# Fitting a helical minibinder to an AtuA-like ferredoxin fold

How does a helix settle onto a surface that is part grease and part charge? The site on this target, an AtuA-like ferredoxin-fold domain-containing protein from Actinomycetota, mixes aromatic and aliphatic side chains with arginines, lysine and aspartates. A binder has to cover the nonpolar patches without stranding the charges beside them.

The target sequence: MRKPLGTIAGARSGDKGGDANLGVWVRTPEQYEWLERTLTVEKLKELLPEAAEVTRYELKNLRALNFVLHGLLGEGVASSTRFDPQAKALGEWVRSREIDIPEALL

The starting minibinder, 80 residues long: HKLSRRDYEEYLEILKKLLDFAKENPDIDPGTVAAIESLYDDLKNGPGDYDLEEVMETLMEIVGYIIMEEIRKVEEKKQQ

This is the structural model for those sequences.
């Protein structure tokens, strides 16, 4: 079913230097198996086109994925041209994006 | 959502492992170690007023900073 990712997932984002970090977590192991399979680097770039260089870390014990968005913020917050230069709302924006979620996980 | 007892116990165990890792790694920022320890101390005697979202938001922020710091160190060693 087409639903916002945030229907089943939490997200938190922040900055360090010119990079942004995005954590995405779910509540059950079944949801995590789907999340890991579905929210690939390529899928994240579809949802967030300004993300050019992305590294994904799988934190299965936390039922979470952690992405580093290299250089997303430029040379710090003052040089960024994006709307959210400190990536403070990035997690909420990613949660608002629609994705096909298996009905069994809803 | 308030933490269930099961979730609380799982996250407390994860938080303890993260704290031990952070204390053993001299390259992790002392402010980050202090943040992990403060959350652990708040939760070790019960879930208090925390809910799942608050715990996970804090954990993901801390883990993110640790990951980015480790990547920076690997890049610095490649310059040698």

Every structure and binding effect here, however plausible, is a computed prediction rather than a measurement. Each candidate alters the binder and is compared with the parent sequence, the best design up to that point.

## Helix 3 and the target's basic residues

The first candidate is E57Y + R72V, both in helix 3. Glu57 lies against target Arg12 and Trp25, while Arg72 sits near the like charge of target Lys16. The predicted effect on binding is about nil, so the parent stays. Tyr57 keeps both neighbors and hydrogen bonds to the backbone of target Arg12, and Val72 makes no lasting contact. Lost packing against target Val68 and Tyr57 may offset any benefit.

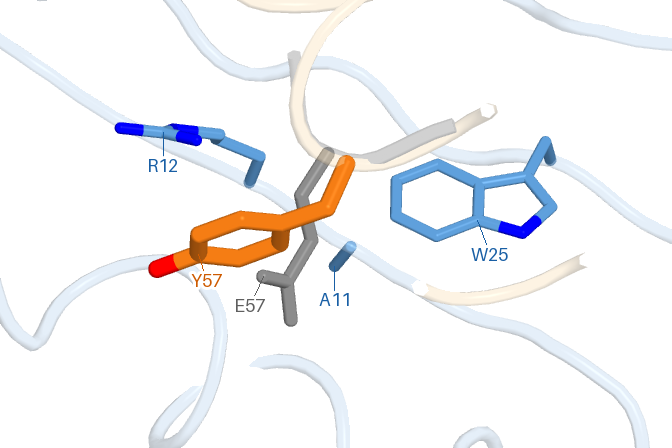
E57Y beside target Ala11, Arg12 and Trp25, with the old side chain in gray, the new one in orange and target residues in blue. Each close-up shows one of several predicted models, with close polar atoms joined by dashes; the text counts only contacts that most of the models share.

In E53R + Y65P, Glu53 starts out salt-bridged to target Arg27, and Tyr65 rests on target Lys16. This variant is predicted to be less able to bind and is dropped. It has no reliable pose, but chemistry suggests two problems: arginine facing arginine, and a proline interrupting the helix.

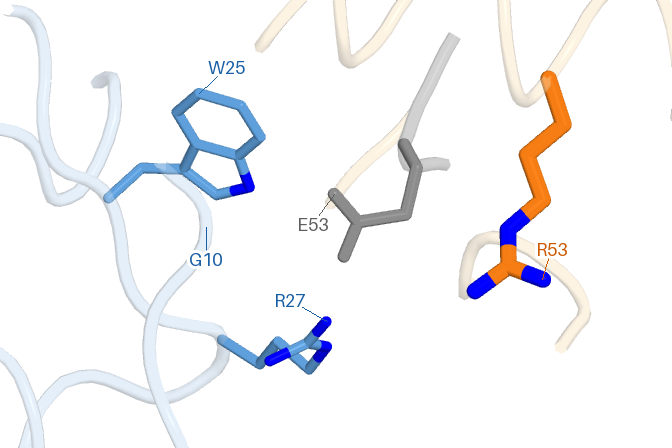
E53R, laid onto the parent's pose, near target Gly10, Trp25 and Arg27.

L52G + M56R replaces a leucine that grazes target Arg27 and a methionine lying on target Trp25. The modeled association seems to hold, and the parent is unchanged. Gly52 has no steady partner. Arg56 still covers the tryptophan and hydrogen bonds to the backbone of target Leu62, though nearby target Arg63 may repel it.

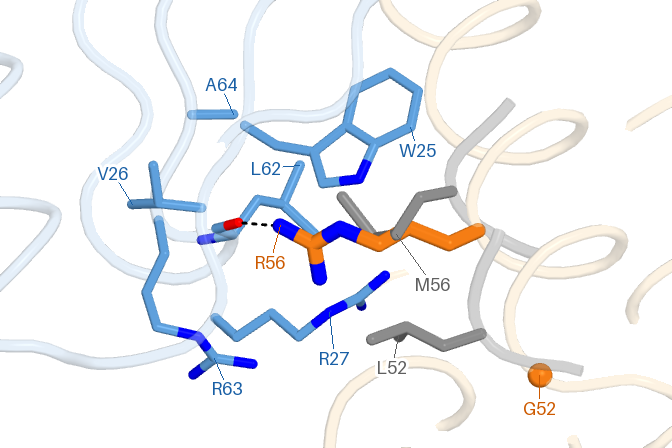
M56R and L52G with target Trp25, Val26, Arg27, Leu62, Arg63 and Ala64.

E61F + E69L exchanges two glutamates, paired with target Arg12 and Lys16 respectively, for hydrophobic residues. Modeling suggests that this loosens binding, and it is set aside. No dependable complex emerges, plausibly because neither replacement can form a salt bridge.

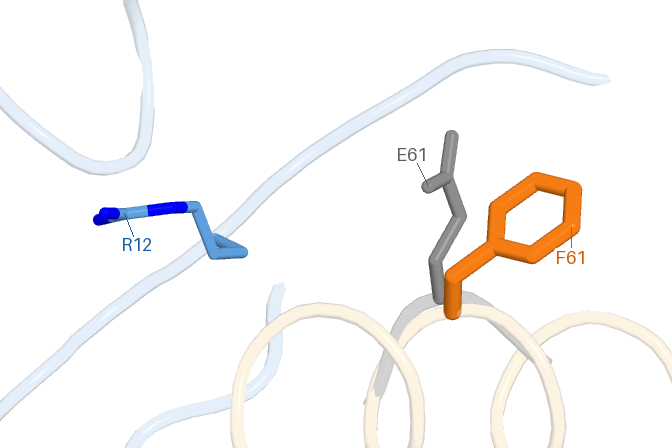
E61F next to target Arg12.

E69R + R72A alters both Glu69, which pairs with target Lys16, and Arg72, the like charge nearby. The computed effect is unfavorable, the pose is uncertain, and the parent stands. Removing one positive charge probably cannot make up for turning a salt bridge into a repulsion.

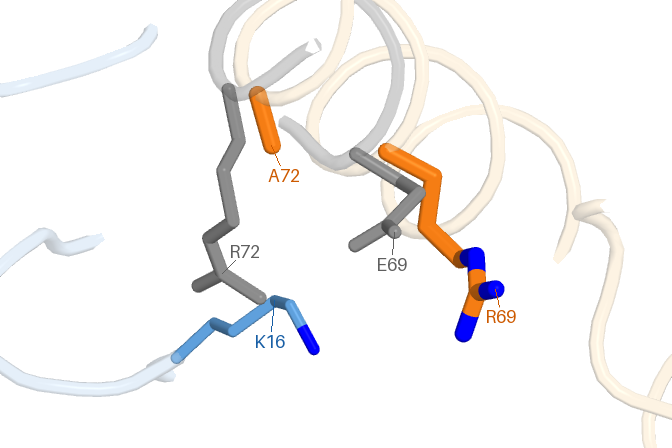
E69R and R72A around target Lys16.

M56L + E69R combines that charge reversal opposite target Lys16 with a change to the methionine on target Trp25. The variant is expected to bind less well and is discarded. Again the pose is unresolved. Every candidate so far that removes Glu69 has lost ground, which casts suspicion there and leaves Leu56 hard to judge.

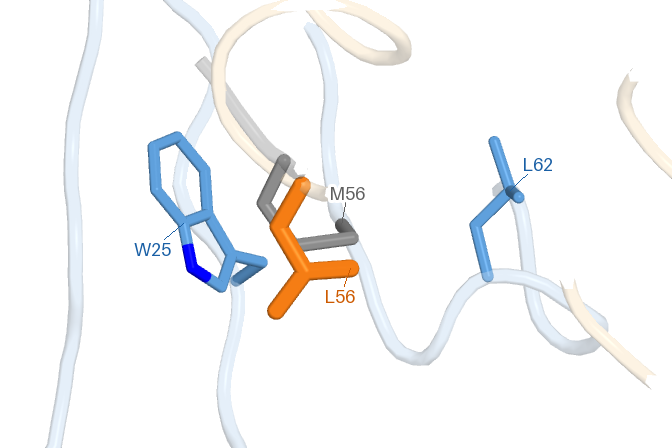
M56L near target Trp25 and Leu62.

## Around target Trp25 and Leu62

D7F + L59E changes two light contacts: Asp7 in helix 1 brushes target Arg63, and Leu59 in helix 3 brushes target Leu62. Predicted association deteriorates, so neither is kept. With no trustworthy pose, one can only infer a mismatch, since an acid is lost beside an arginine and another is introduced beside a leucine.

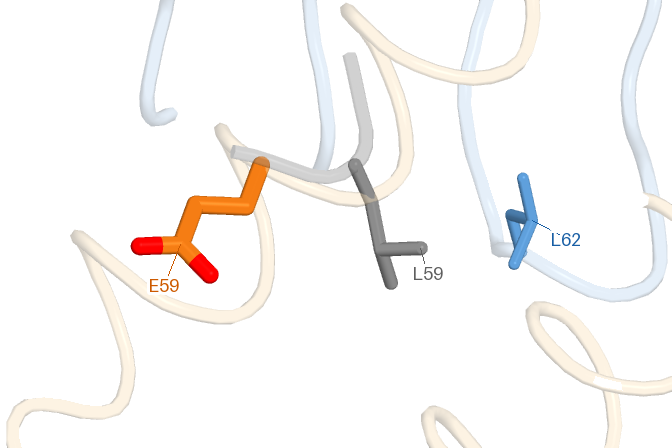
L59E, placed on the parent's pose, beside target Leu62.

L52Y + E53D involves the leucine that skims target Arg27 and the glutamate that pairs with it. The modeled complex suggests tighter binding, and this becomes the parent sequence. Tyr52 lies against target Arg27 and hydrogen bonds to target Arg63 and the backbone of target Val26. Asp53 keeps the salt bridge and adds a hydrogen bond to target Trp25. Together these gains apparently outweigh the loss of binder Glu10's bridge to target Arg63.

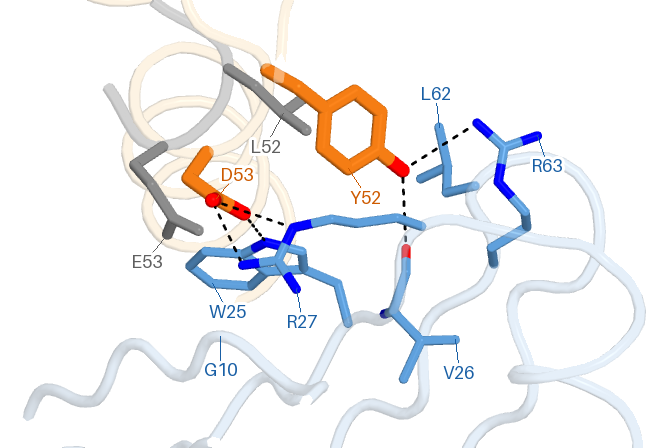
L52Y and E53D among target Gly10, Trp25, Val26, Arg27, Leu62 and Arg63.

Next comes M56A + I67K. Met56 now spans target Trp25 and Leu62, and Ile67 sits on target Tyr57 and Asn66. The predicted effect is strongly unfavorable, and the parent remains. Ala56 reaches only the tryptophan and Lys67 only the tyrosine, while binder Leu59 slips off target Leu62. Thinner packing at both spots is a likely cause.

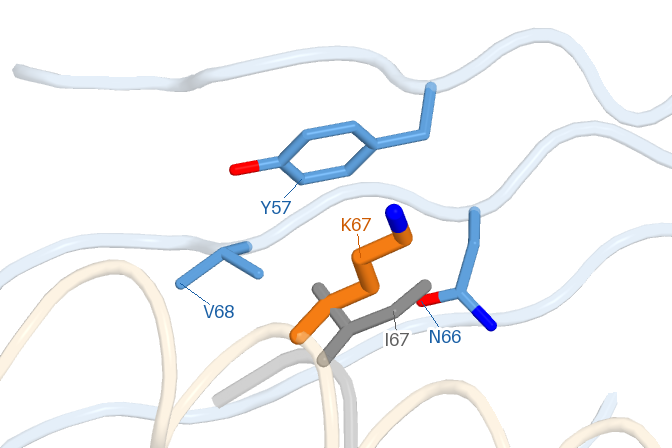
I67K with target Tyr57, Asn66 and Val68.

M56K + E57S changes the same methionine, along with a glutamate that now salt-bridges target Arg12 and touches target Trp25. The variant is predicted to bind better, and both changes carry forward. Lys56 lays its chain on the tryptophan and hydrogen bonds to the backbone of target Leu62, despite the nearby charge of target Arg63. Ser57 hydrogen bonds to target Arg12 and still touches the tryptophan. The cause is unclear, since some packing is lost and Arg56 made similar contacts without a net gain.

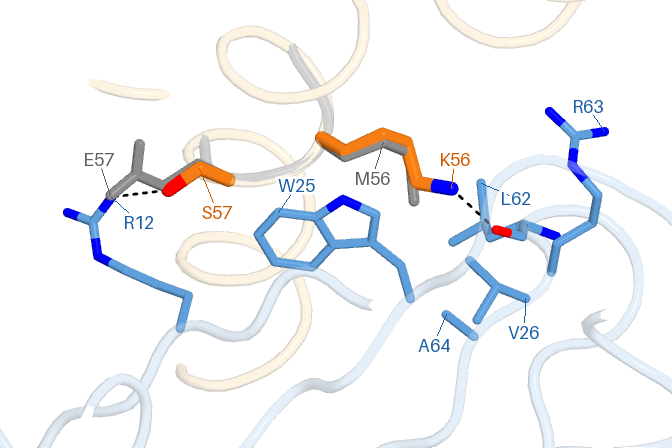
M56K and E57S with target Arg12, Trp25, Val26, Leu62, Arg63 and Ala64.

## Across the strands to target Lys16 and Asp19

M60H + I67Y puts rings in place of Met60, which covers target Gly23, Trp25 and Ala64, and Ile67, which meets target Tyr57 and Asn66. Computed association deteriorates sharply, and the candidate is dropped. No convincing pose is found. Rigid, polar rings may fit these spots less well than aliphatic chains do.

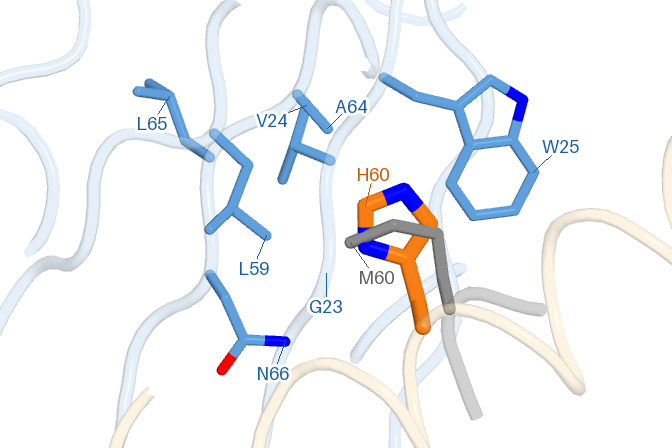
M60H amid target Gly23, Val24, Trp25, Leu59, Ala64, Leu65 and Asn66.

In M68L + E75K, the methionine touches target Lys16, Asn21 and Val68, whereas the glutamate has no regular partner. Modeling suggests that the pair tightens binding, making it the new parent. Leu68 keeps those neighbors and adds target Asp15 and Ala20. Lys75 forms a salt bridge with target Asp19 and a hydrogen bond with target His70. Both a snugger fit and a longer interface could contribute.

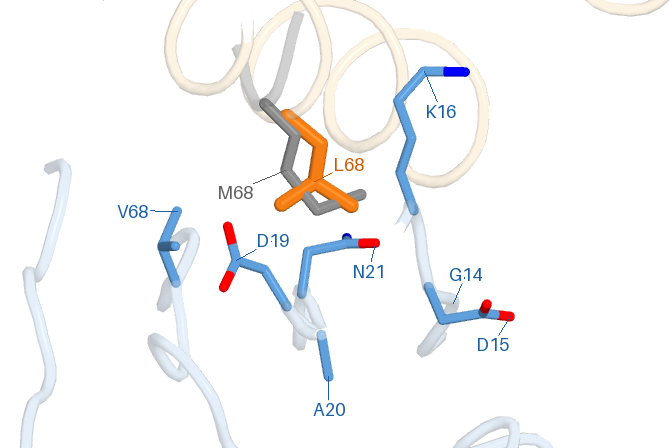
M68L with target Gly14, Asp15, Lys16, Asp19, Ala20, Asn21 and Val68.

L68I + E69K alters that well-surrounded leucine and the glutamate paired with target Lys16. The predicted effect is unfavorable, so the parent stays. Ile68 loses target Asp15 and Ala20, Lys69 finds no stable contact, and binder Lys75 lets go of both its partners. Branching closer to the backbone and reversing the charge may each unsettle this end of the helix.

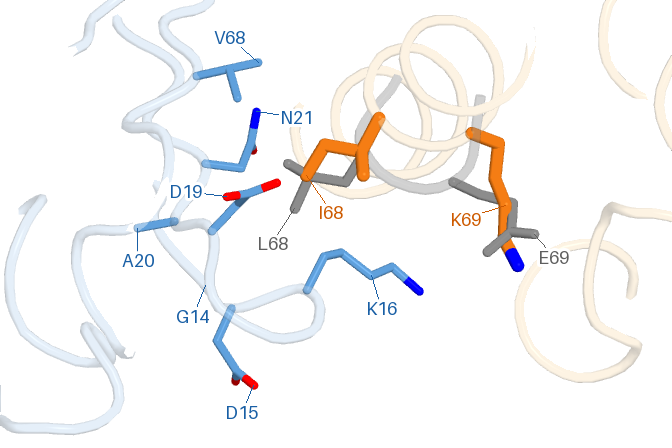
L68I and E69K near target Gly14, Asp15, Lys16, Asp19, Ala20, Asn21 and Val68.

D7E + G64H lengthens Asp7, now salt-bridged to target Arg63, and adds a side chain at Gly64, which lightly touches target Asn21 and Asn66. This variant is expected to be far less able to bind and is not kept. Its pose is unreliable. Because D7E preserves the charge, crowding by the histidine is the more natural suspect.

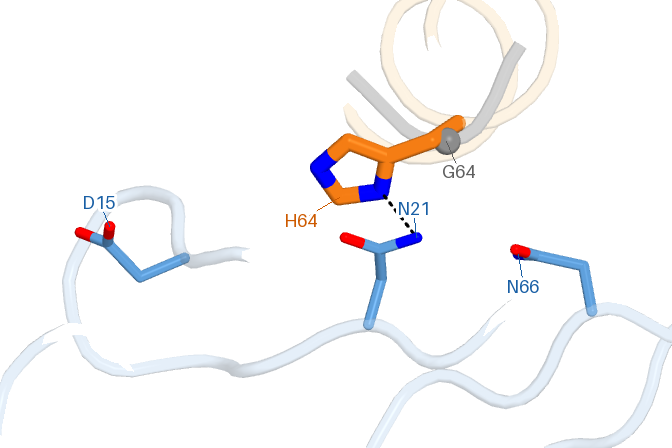
G64H facing target Asp15, Asn21 and Asn66.

Y52K + G64F changes the same glycine and the tyrosine that engages target Trp25, Val26, Arg27 and Arg63. Modeled association falls off steeply, with no credible pose, and the parent stands. A second ring at position 64 fits the crowding idea, although a lysine between two target arginines could also be costly.

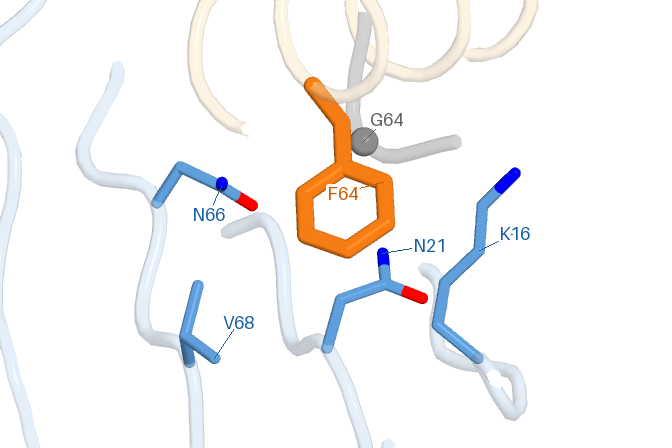
G64F with target Lys16, Asn21, Asn66 and Val68.

## The rim and the flanking patches

D29E + I71V changes a loop aspartate paired with target Lys16 and a helix 3 isoleucine touching target Tyr57, Val68 and His70. The modeled complex suggests tighter binding, and both changes join the parent. Glu29 keeps the salt bridge, Val71 touches only the target valine, and binder Leu68 now reaches target Asp19. The helix may seat slightly differently, but the contacts offer no clear explanation.

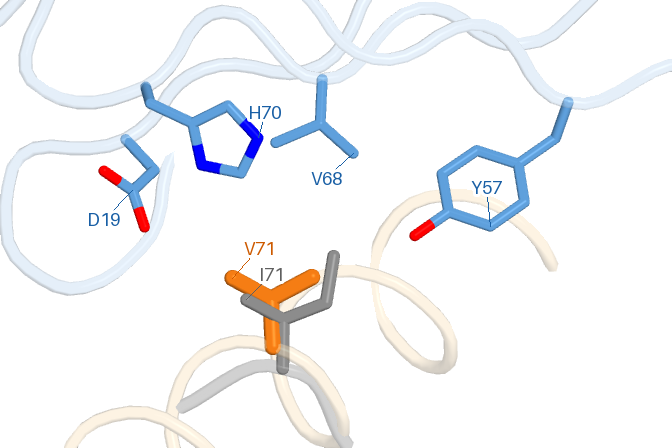
I71V near target Asp19, Tyr57, Val68 and His70.

Y11K + E69D replaces a helix 1 tyrosine resting on target Leu62 and shortens the glutamate that both lies along target Lys16 and pairs with it. The computed effect is strongly unfavorable, and the candidate is discarded. Lys11 makes no steady contact, Asp69 keeps the bridge but loses the packing, and binder Tyr52 loses its bond to target Arg63. Matching the charge evidently may not suffice when nonpolar contact is given up.

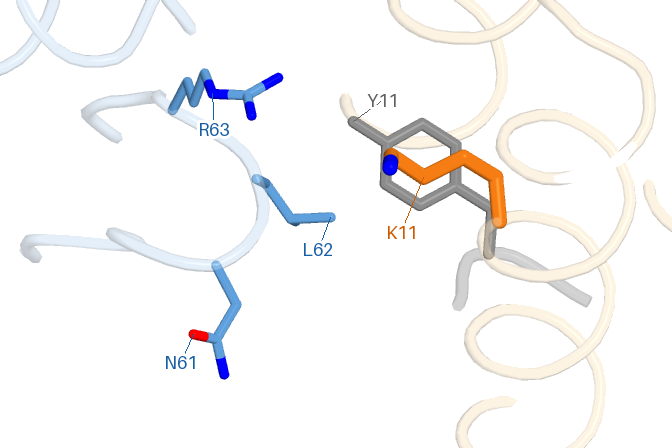
Y11K beside target Asn61, Leu62 and Arg63.

K56Y + I67Y replaces the lysine on target Trp25 and the backbone of target Leu62, and the isoleucine on target Tyr57 and Asn66. The variant is predicted to bind far less well, leaving the parent in place. Both tyrosines keep the old contacts, and packing on target Leu62 even grows, so the contacts do not explain the drop. All candidates that replace Ile67 fare badly, though none changes it alone.

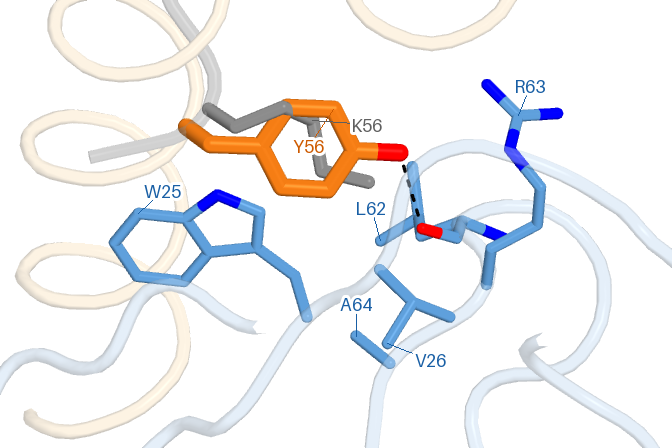
K56Y with target Trp25, Val26, Leu62, Arg63 and Ala64.

## What this target wants

The best design carries D29E + L52Y + E53D + M56K + E57S + M68L + I71V + E75K. It is predicted to bind far better than the start, with a confidently modeled interface.

Its sequence: HKLSRRDYEEYLEILKKLLDFAKENPDIEPGTVAAIESLYDDLKNGPGDYDYDEVKSTLMEIVGYIILEEVRKVKEKKQQ

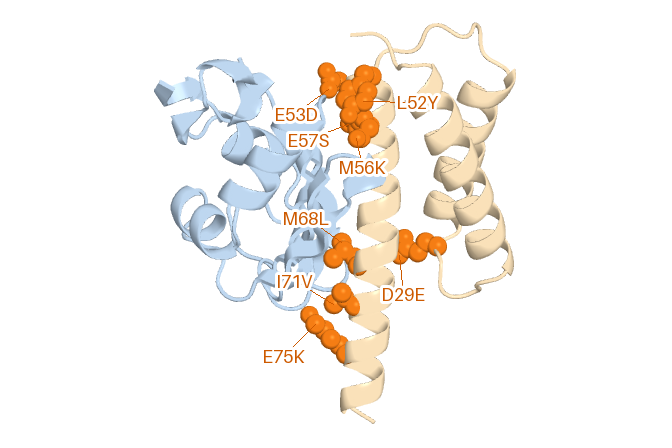
The final complex, with the target in pale blue, the binder in pale orange and side chains that differ from the start as orange spheres.

Changes always came in pairs, so preferences at single positions remain inferences. The predictions favor an interface carried by helix 3, with aliphatic residues along its middle: Met60 over target Gly23, Trp25 and Ala64, Ile67 on target Tyr57 and Asn66, and Leu68 and the smaller Val71 by target Val68. Glycine is favored at position 64.

Around target Trp25, they favor side chains that combine packing with hydrogen bonding, namely Tyr52, Lys56 and Ser57, with Tyr11 covering target Leu62. At the edges they favor complementary charge: Asp7 for target Arg63, Asp53 for target Arg27, Glu61 for target Arg12, Glu29 and Glu69 for target Lys16, and Lys75 for target Asp19.

They argue against rings at 60, 64 and 67, proline within helix 3, a positive charge at 53 or 69, and replacements that give up packing at 11, 67 or 68.